# Design review: a minibinder against a bacterial DUF5615 protein

The target was a bacterial DUF5615 domain-containing protein, possibly represented here by a single domain. Its site combined a helical stretch of charged and hydrophobic residues with neighboring strand and loop residues.

Target sequence: MRCLVDAQLPRRMARWFVEMGHDAVHTLDLPLGNRTPDAEIVAVAMREQRVVVTKDDDFVRSFLLSGEPSALLLIATGNISNLELEKIMRINMASIEMALAAHHFVELQRDTLVVHA

Starting binder, 80 residues in three helices: NKDEIAYKYYKRKFKEQYKEIKKELKKSKGKPSEEFKELTSNFFSQSLKVLKQTEDKRLKEFLAEIQDKVEDVEHKYYGL

Backbone model:
């Protein structure tokens, strides 16, 4: 799948997607880096047909109330180490890809993958 | 259908926050708690942003109701 990882998530998450055979870009690799406004992140994601991967309530609110971005993966694993987050991501990657092939709003929790829409 | 998805999402989200706030009140046993303050502050900040942006009357009514419930818990906590 094709992803755009929000700046609030670790740059190594984009690497985890790539290592598992997906196309991922991190916001820090965009021209404005960590100064990229949310509107530009949405614009890039829409233009390049990327799922926005975020932990930010603002993107959830924009998806739900404004209809953008068109696809969202919410990371709601709480306060865990990058090592634990990587394990959760790798274990669930096939399920995440399958869910996002059929749906537009998916949430990854520590113990559960939730399909919203 | 977007209104239904948003309604279900926020109803679940804020009901869970309300439960966490009540749990923290019981845990604190009437002593000030930084966690209680943080939970209630996050709740009102997040719910107000949704209330200001949504045009869904049903969601607005839910938000007003749940805000009143959390305010009642705050009054009990600080009004003791």
């Amino acid at each position: 799948m094709r992803c755009l990882v929000d700046a609030q998530l670790p740059r190594r998450m984009a690497r985890w997607f790539v290592e598992m055979g997906h196309d991922a870009v991190h916001t820090l690799d965009l021209p404005l880096g960590n100064r990229t406004p949310d509107a530009e992140i949405v614009a890039v994601a829409m233009r390049e047909q990327r799922v926005v991967v975020t932990k930010d309530d603002d993107f959830v609110r924009s998806f739900l109330l404004s209809g953008e971005p068109s696809a969202l993966l919410l990371i709601a694993t709480g306060n865990i180490s990058n090592l634990e987050l990587e394990k959760i991501m790798r274990i669930n990657m096939a399920s995440i890809e399958m869910a996002l092939a059929a749906h537009h709003f998916v949430e990854l929790q520590r113990d559960t993958l939730v399909v919203h829409a | 259908n977007k209104d239904e998805i948003a309604y279900k999402y926020y109803k679940r989200k804020f009901k869970e926050q309300y439960k966490e706030i009540k749990k923290e009140l019981k845990k604190s046993k009437g002593k000030p708690s930084e966690e209680f303050k943080e939970l209630t502050s996050n709740f009102f900040s997040q719910s107000l942003k949704v209330l200001k942006q949504t045009e869904d009357k049903r969601l607005k009514e839910f938000l007003a109701e749940i805000q009143d419930k959390v305010e009642d818990v705050e009054h009990k906590y600080y009004g003791l």

All structures and binding outcomes here were predicted, and none was measured. Each candidate mutated the working design, meaning the best binder up to that point, and its mutations were kept only where stated.

## Candidate 1

Lys11Arg + Lys13Leu + Ser28Ile + Gln67Thr changed one contact residue: Lys13 in helix 1, which formed a salt bridge with target Asp57. The calculation disfavored the set. No reliable pose emerged, so the loss could not be pinned on the missing bridge.

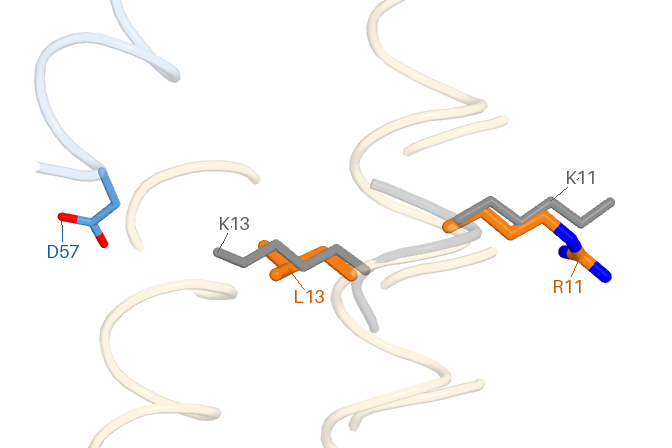
Lys13Leu and Lys11Arg with target Asp57, showing old side chains in gray, new ones in orange and target residues in blue. Throughout, dashed lines are the polar contacts of just the one model drawn; only those that persist from model to model count as bonds in the text.

## Candidate 2

Tyr9Lys + Lys13Asn removed the same bridge and a helix 1 ring that rested on target Val60, Leu64, Phe105 and His116. By the model, binding was about as likely as before. Neither new residue held a contact and the binder sat differently, so the tie did not show that Tyr9 was dispensable in the original pose.

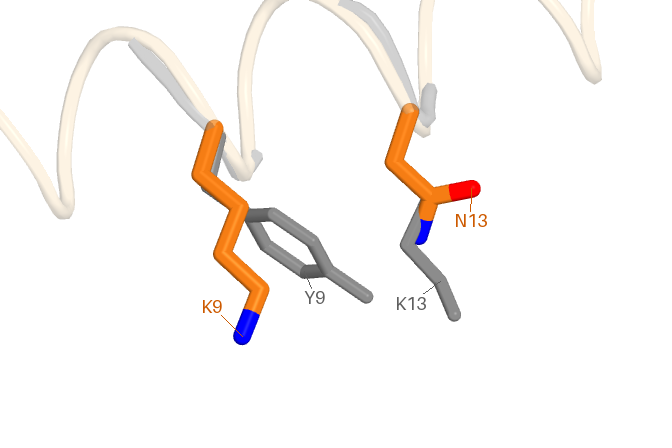
Tyr9Lys and Lys13Asn, with the old binder laid onto the new pose.

## Candidate 3

Lys13Glu + Gln46Tyr + Lys49Tyr + Thr54Leu replaced both partners of target Asp57 (Lys13 and Gln46), a helix 2 lysine against target Arg61, and a loop threonine against target Leu65. The combination was expected to hurt. Its placement was uncertain, but trading Asp57's partners for an acid and a bulky ring may have contributed.

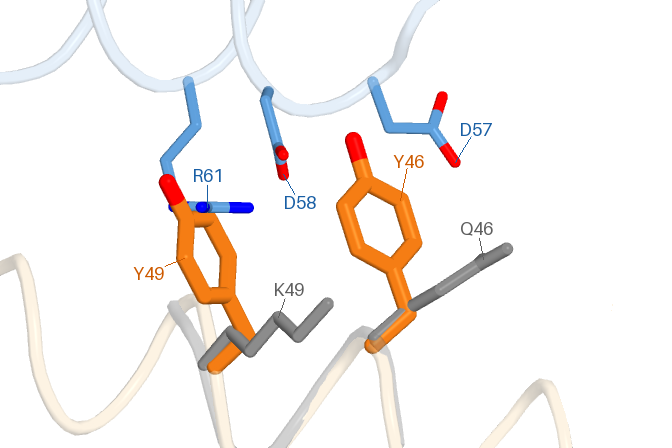
Lys49Tyr and Gln46Tyr laid onto the earlier pose, with target Asp57, Asp58 and Arg61.

## Candidate 4

In Thr40Ala + Gln46Ser + Thr54Val + Glu65Lys, the interface residues were Gln46, hydrogen-bonded to target Asp57, and Thr54, against target Leu65. This candidate was less likely to bind, by the model. It had no dependable pose, though serine may have been too short to reach Asp57.

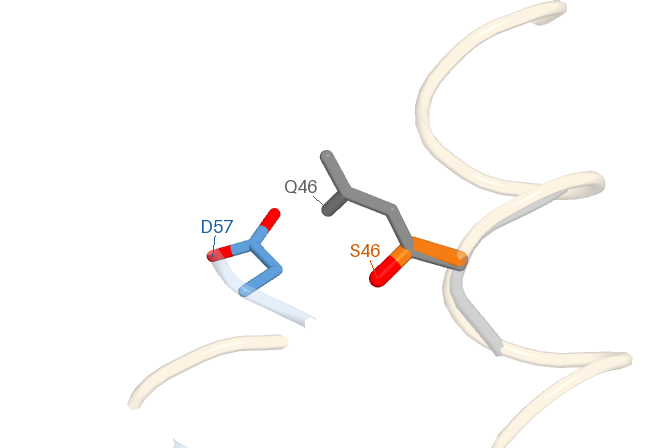
Gln46Ser laid onto the earlier pose, with target Asp57.

## Candidate 5

Lys13Leu + Ser28Ile + Pro32Glu removed Lys13's bridge to target Asp57 and altered two noncontacting positions, in helix 1 and the following loop. The calculation favored it, and it became the working design. None of the new residues held a target contact, leaving the gain unexplained. Two of these mutations had also appeared in candidate 1, so the accompanying changes evidently mattered.

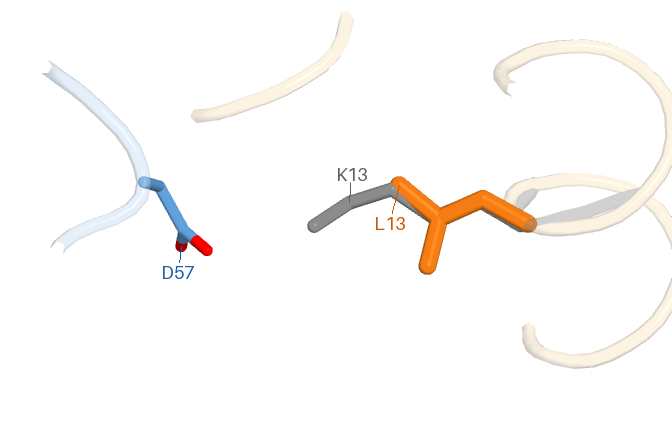
Lys13Leu with target Asp57.

## Candidate 6

Lys2Ser + Ala6Met + Lys49Leu + Gln53Tyr spanned helices 1 and 2. Lys2 had no steady partner, and Ala6 grazed target Leu64 and Leu65. Lys49 bridged to target Asp58 and lay against Arg61, while Gln53 hydrogen-bonded to that arginine and touched Leu65. The set was strongly disfavored by the calculation. No trustworthy pose remained, possibly because polar partners for this charged patch had been stripped away.

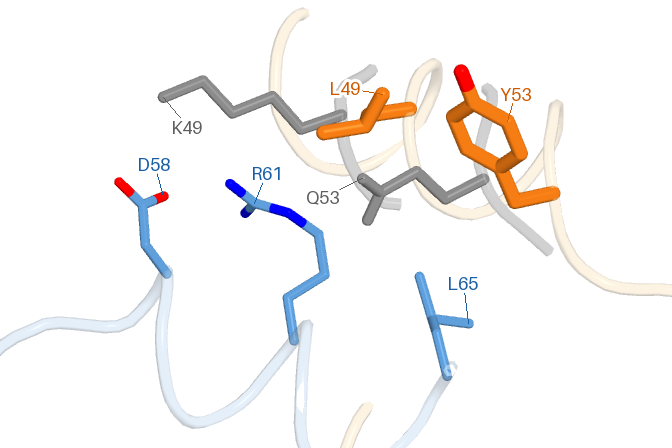
Gln53Tyr and Lys49Leu with target Asp58, Arg61 and Leu65.

## Candidate 7

Of the residues changed by Lys2Arg + Lys8Arg + Gln46Lys + Lys57Pro, only Gln46 had a steady partner, hydrogen-bonding to target Asp57. The mutations were expected to help, and all were carried forward. Lys46 formed a salt bridge with Asp57, and Arg2 lay against target Leu64 and Gly67, while Arg8 and Pro57 held no contacts. Either the charge pairing or arginine's longer reach could have contributed.

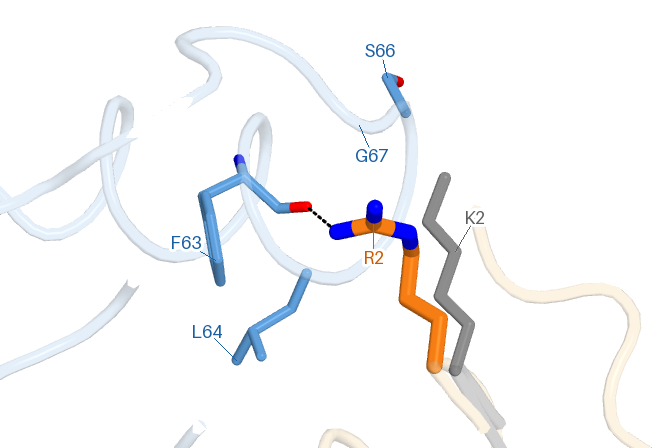
Lys2Arg with target Phe63, Leu64, Ser66 and Gly67.

## Candidate 8

Lys27Arg + Gln67Arg changed residues in helices 1 and 3 that had no lasting target contact. The calculation was essentially indifferent. Both arginines also stayed off the interface, which probably accounted for the tie.

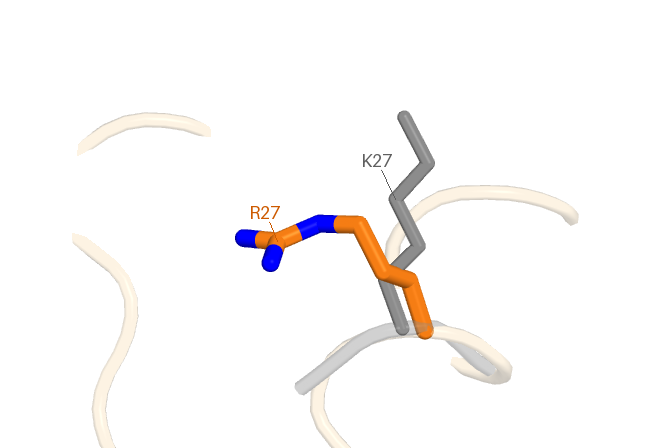
Lys27Arg, with no target residue near enough to draw.

## Candidate 9

Gln53Glu + Val70Ala altered a noncontacting helix 3 valine and the glutamine that hydrogen-bonded to target Arg61 and Ser66 and leaned on Leu65. By the model, binding became much less likely. The binder could not be placed reliably. Glutamate should suit a neighboring arginine, so shrinking Val70 may have disturbed the binder's own packing, although neither mutation was tested alone.

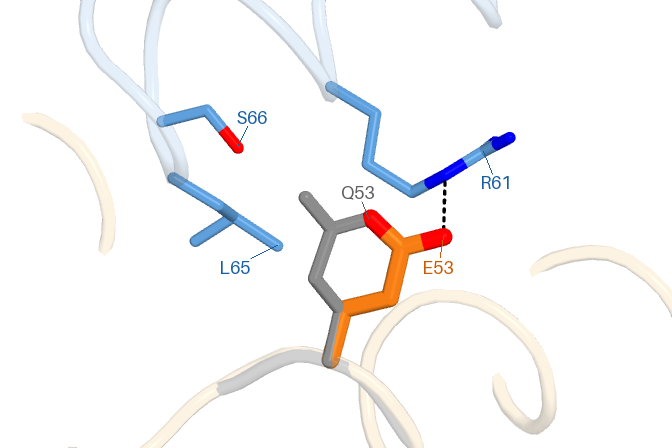
Gln53Glu with target Arg61, Leu65 and Ser66.

## Candidate 10

Ile5Met + Lys49Tyr replaced an isoleucine touching target Ala117 and a lysine lying against the like-charged target Arg61. The pair was expected to hurt. Met5 reached target Phe63, Leu64 and Phe105 as well as Ala117, and Tyr49 stayed on Arg61, but binder Gln53 lost its hydrogen bond to target Ser66. The wider packing may have come at the expense of fit elsewhere.

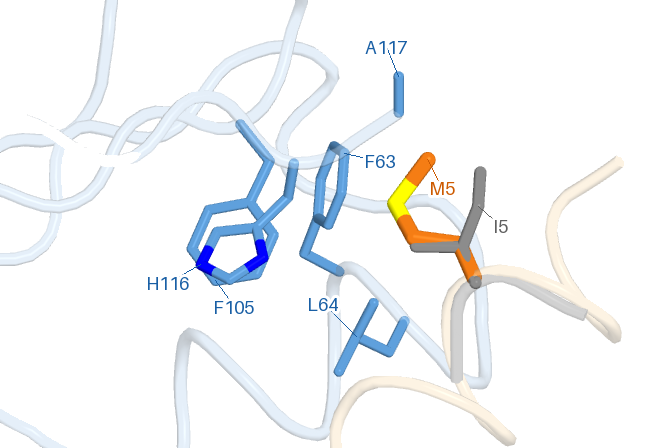
Ile5Met with target Phe63, Leu64, Phe105, His116 and Ala117.

## Candidate 11

Arg2Leu + Tyr9Leu + Lys49Glu + Gln53Met changed the arginine on target Leu64 and Gly67, the ring on the hydrophobic patch, and both partners of target Arg61. The calculation heavily disfavored the result. No credible pose was found; losing aromatic packing and hydrogen bonds together was a plausible cause.

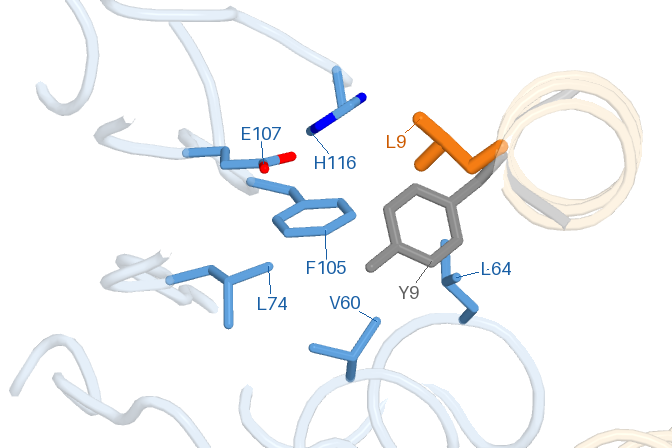
Tyr9Leu laid onto the earlier pose, with target Val60, Leu64, Leu74, Phe105, Glu107 and His116.

## Candidate 12

Gln53Glu + Glu55Lys + Gln67Arg + Asp72Glu involved one interface residue, Gln53, which contacted target Arg61, Leu65 and Ser66. This candidate was more likely to bind, by the model, and became the working design. Glu53 gave up Leu65 and Ser66 but formed a salt bridge with Arg61, and binder Arg2 gained contact with target Phe63. The charge pair plausibly helped, which cast further suspicion on Val70Ala in candidate 9.

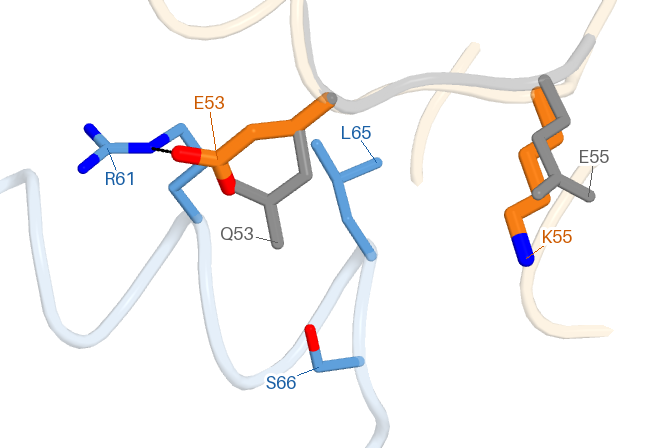
Gln53Glu and Glu55Lys with target Arg61, Leu65 and Ser66.

## Candidate 13

Arg2Lys + Ile5Glu + Lys46Thr + Thr54Ile replaced, respectively, a hydrogen-bond donor to the backbone of target Phe63 and the partners of target His116 and Ala117, Asp57, and Leu65. The set was expected to hurt badly. Glu5 kept only Ala117, the other new residues made marginal contact, and binder Ala6 came off target Leu64. Several anchors appeared to loosen at once.

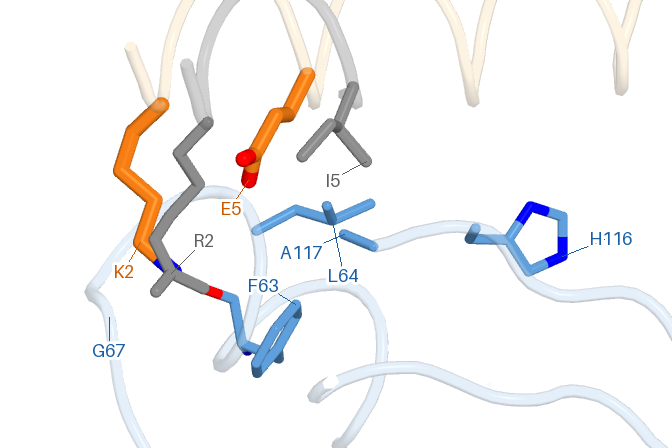
Arg2Lys and Ile5Glu with target Phe63, Leu64, Gly67, His116 and Ala117.

## Candidate 14

Ile5Val + Arg8Lys + Tyr10Phe made conservative changes in helix 1, where Ile5 touched target His116 and Ala117, Arg8 brushed His116, and Tyr10 rested on target Leu64. The calculation strongly disfavored them. Val5 added Leu64, Phe10 added target Arg61 and Leu65, and Lys8 had no partner. Binder Arg2, however, lost its packing on target Phe63 and Gly67, suggesting a costly shift of the helix.

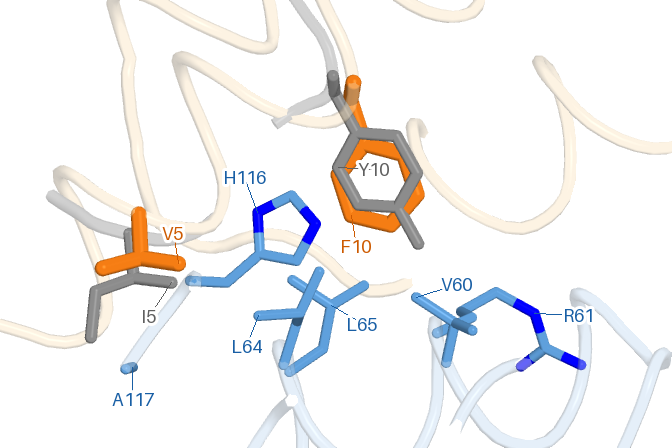
Ile5Val and Tyr10Phe with target Val60, Arg61, Leu64, Leu65, His116 and Ala117.

## Candidate 15

Arg2Tyr + Ala6Tyr put rings in place of the arginine bonded to target Phe63's backbone and the alanine against target Leu64. Binding was far less likely, by the model. Both rings touched Leu64, but the backbone bond vanished. Binder Tyr9 lost target Leu64 and His116, and binder Tyr10 moved from Leu64 to target Asp57 and Arg61. The added bulk probably displaced the existing aromatic contacts.

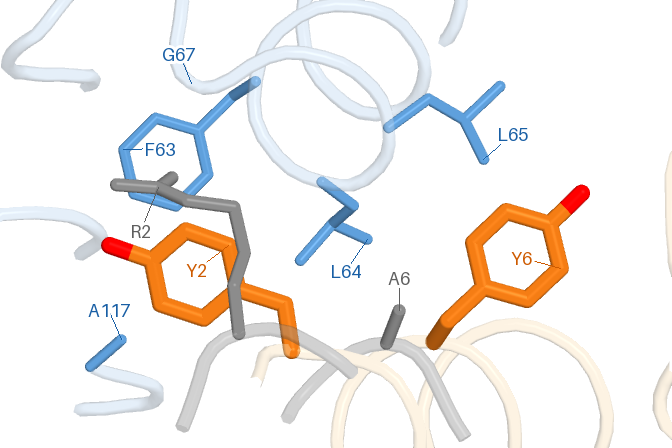
Arg2Tyr and Ala6Tyr with target Phe63, Leu64, Leu65, Gly67 and Ala117.

## Candidate 16

Ile5Lys + Tyr9Phe + Glu53Gln changed the isoleucine on target His116 and Ala117, the ring on the hydrophobic patch, and the acid paired with target Arg61. The calculation disfavored the combination. Phe9 preserved the ring's contacts and Gln53 recovered its earlier hydrogen bonds, but Lys5 kept only Ala117 and binder Arg2 lost target Phe63. Those losses and the missing salt bridge seemed likelier causes than the absent hydroxyl.

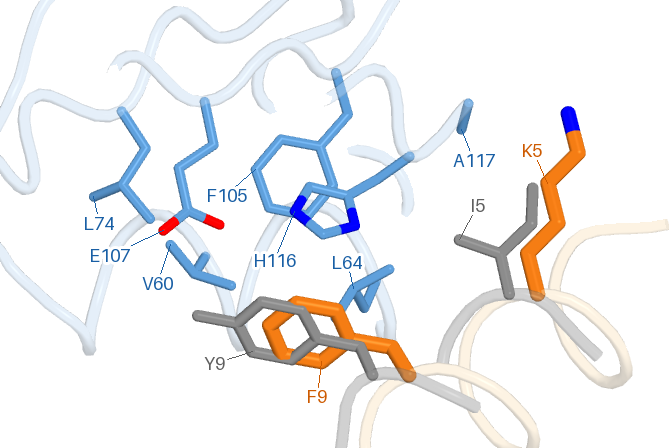
Tyr9Phe and Ile5Lys with target Val60, Leu64, Leu74, Phe105, Glu107, His116 and Ala117.

## Candidate 17

Arg2Lys + Arg8Phe + Glu53Tyr replaced residues that bonded to target Phe63, skimmed target His116 and bridged to target Arg61, respectively. They were expected to hurt considerably. Lys2 retained the backbone bond but lost target Leu64 and Gly67, Phe8 found no partner, and Tyr53 only grazed target Arg61 and Leu65. Reduced packing and the broken bridge may both have mattered.

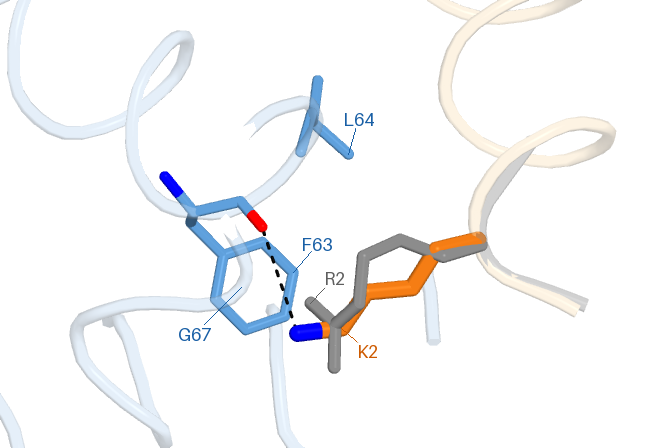
Arg2Lys with target Phe63, Leu64 and Gly67.

## Candidate 18

Leu25Phe + Glu34Lys altered residues in helices 1 and 2 with no steady target partners. The calculation favored the pair, and both joined the working design. Neither new side chain engaged the target, so direct contacts offered no explanation; an effect on the binder's own packing or charge was possible.

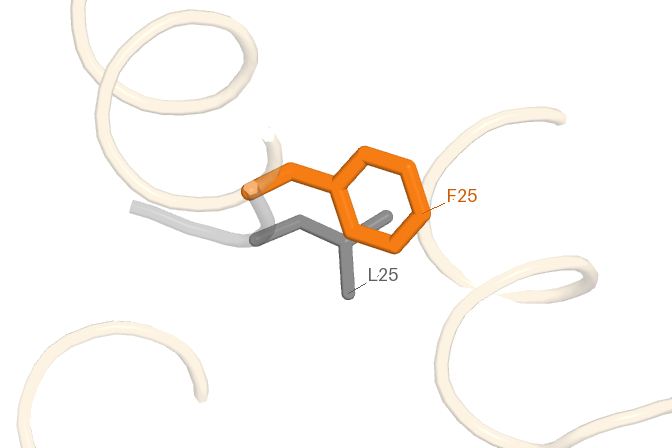
Leu25Phe, with no target residue near enough to draw.

## Candidate 19

Arg2Lys + Ile5Glu + Arg8Lys changed the start of helix 1. Arg2 by then hydrogen-bonded to the target backbone at Phe63 and Gly67, Arg8 did so at Ala117, and Ile5 touched target Leu64, His116 and Ala117. By the model, the candidate was much less likely to bind. The lysines lost those bonds, and Glu5 lost His116. Arginine's branched head, with its several hydrogen-bond donors, probably suited this backbone better, though Ile5Glu could have shared the blame.

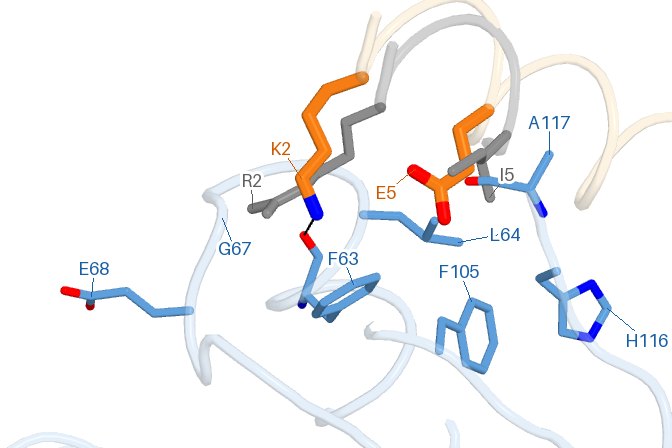
Ile5Glu and Arg2Lys with target Phe63, Leu64, Gly67, Glu68, Phe105, His116 and Ala117.

## The final design

Candidate 18 was the best overall and was far more likely to bind than the start, by the model. It carried the mutations of candidates 5, 7, 12 and 18, and its interface was predicted with confidence.

Final sequence: NRDEIAYRYYKRLFKEQYKEIKKEFKKIKGKESKEFKELTSNFFSKSLKVLKETKDPRLKEFLAEIRDKVEEVEHKYYGL

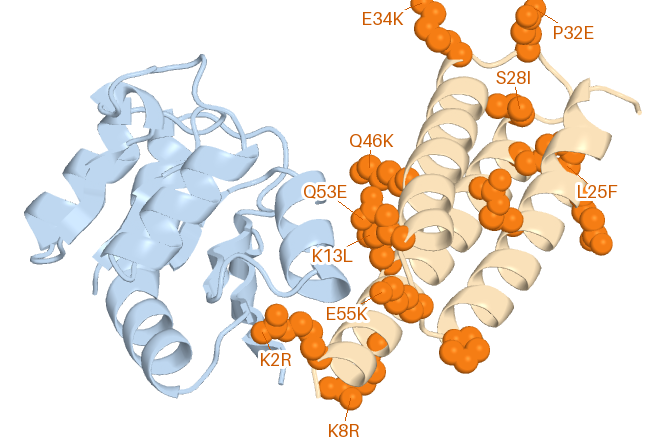
The final complex, with the target pale blue, the binder pale orange and side chains that differ from the start as orange spheres.

## What the predictions favored

On binder helix 1, the predictions favored hydrophobic packing around target Leu64: isoleucine at position 5, a small alanine at 6, and aromatic rings at 9 and 10, with Tyr9 also covering target Val60, Phe105 and His116. Arginines at binder positions 2 and 8 bonded to the target backbone beside this patch. On helix 2, the favored designs matched charges, pairing binder Lys46 with target Asp57 and binder Glu53 with target Arg61. Binder Lys49 remained beside Arg61 despite their like charge, and every candidate that replaced it was disfavored.

Because mutations always came in groups, these preferences were inferences. The calculation disfavored sets that replaced Arg2 or Arg8, put a charge at binder position 5, enlarged Ala6, or placed tyrosine or methionine at 53. Added hydrophobic contacts were not favored when they came with the loss of established ones.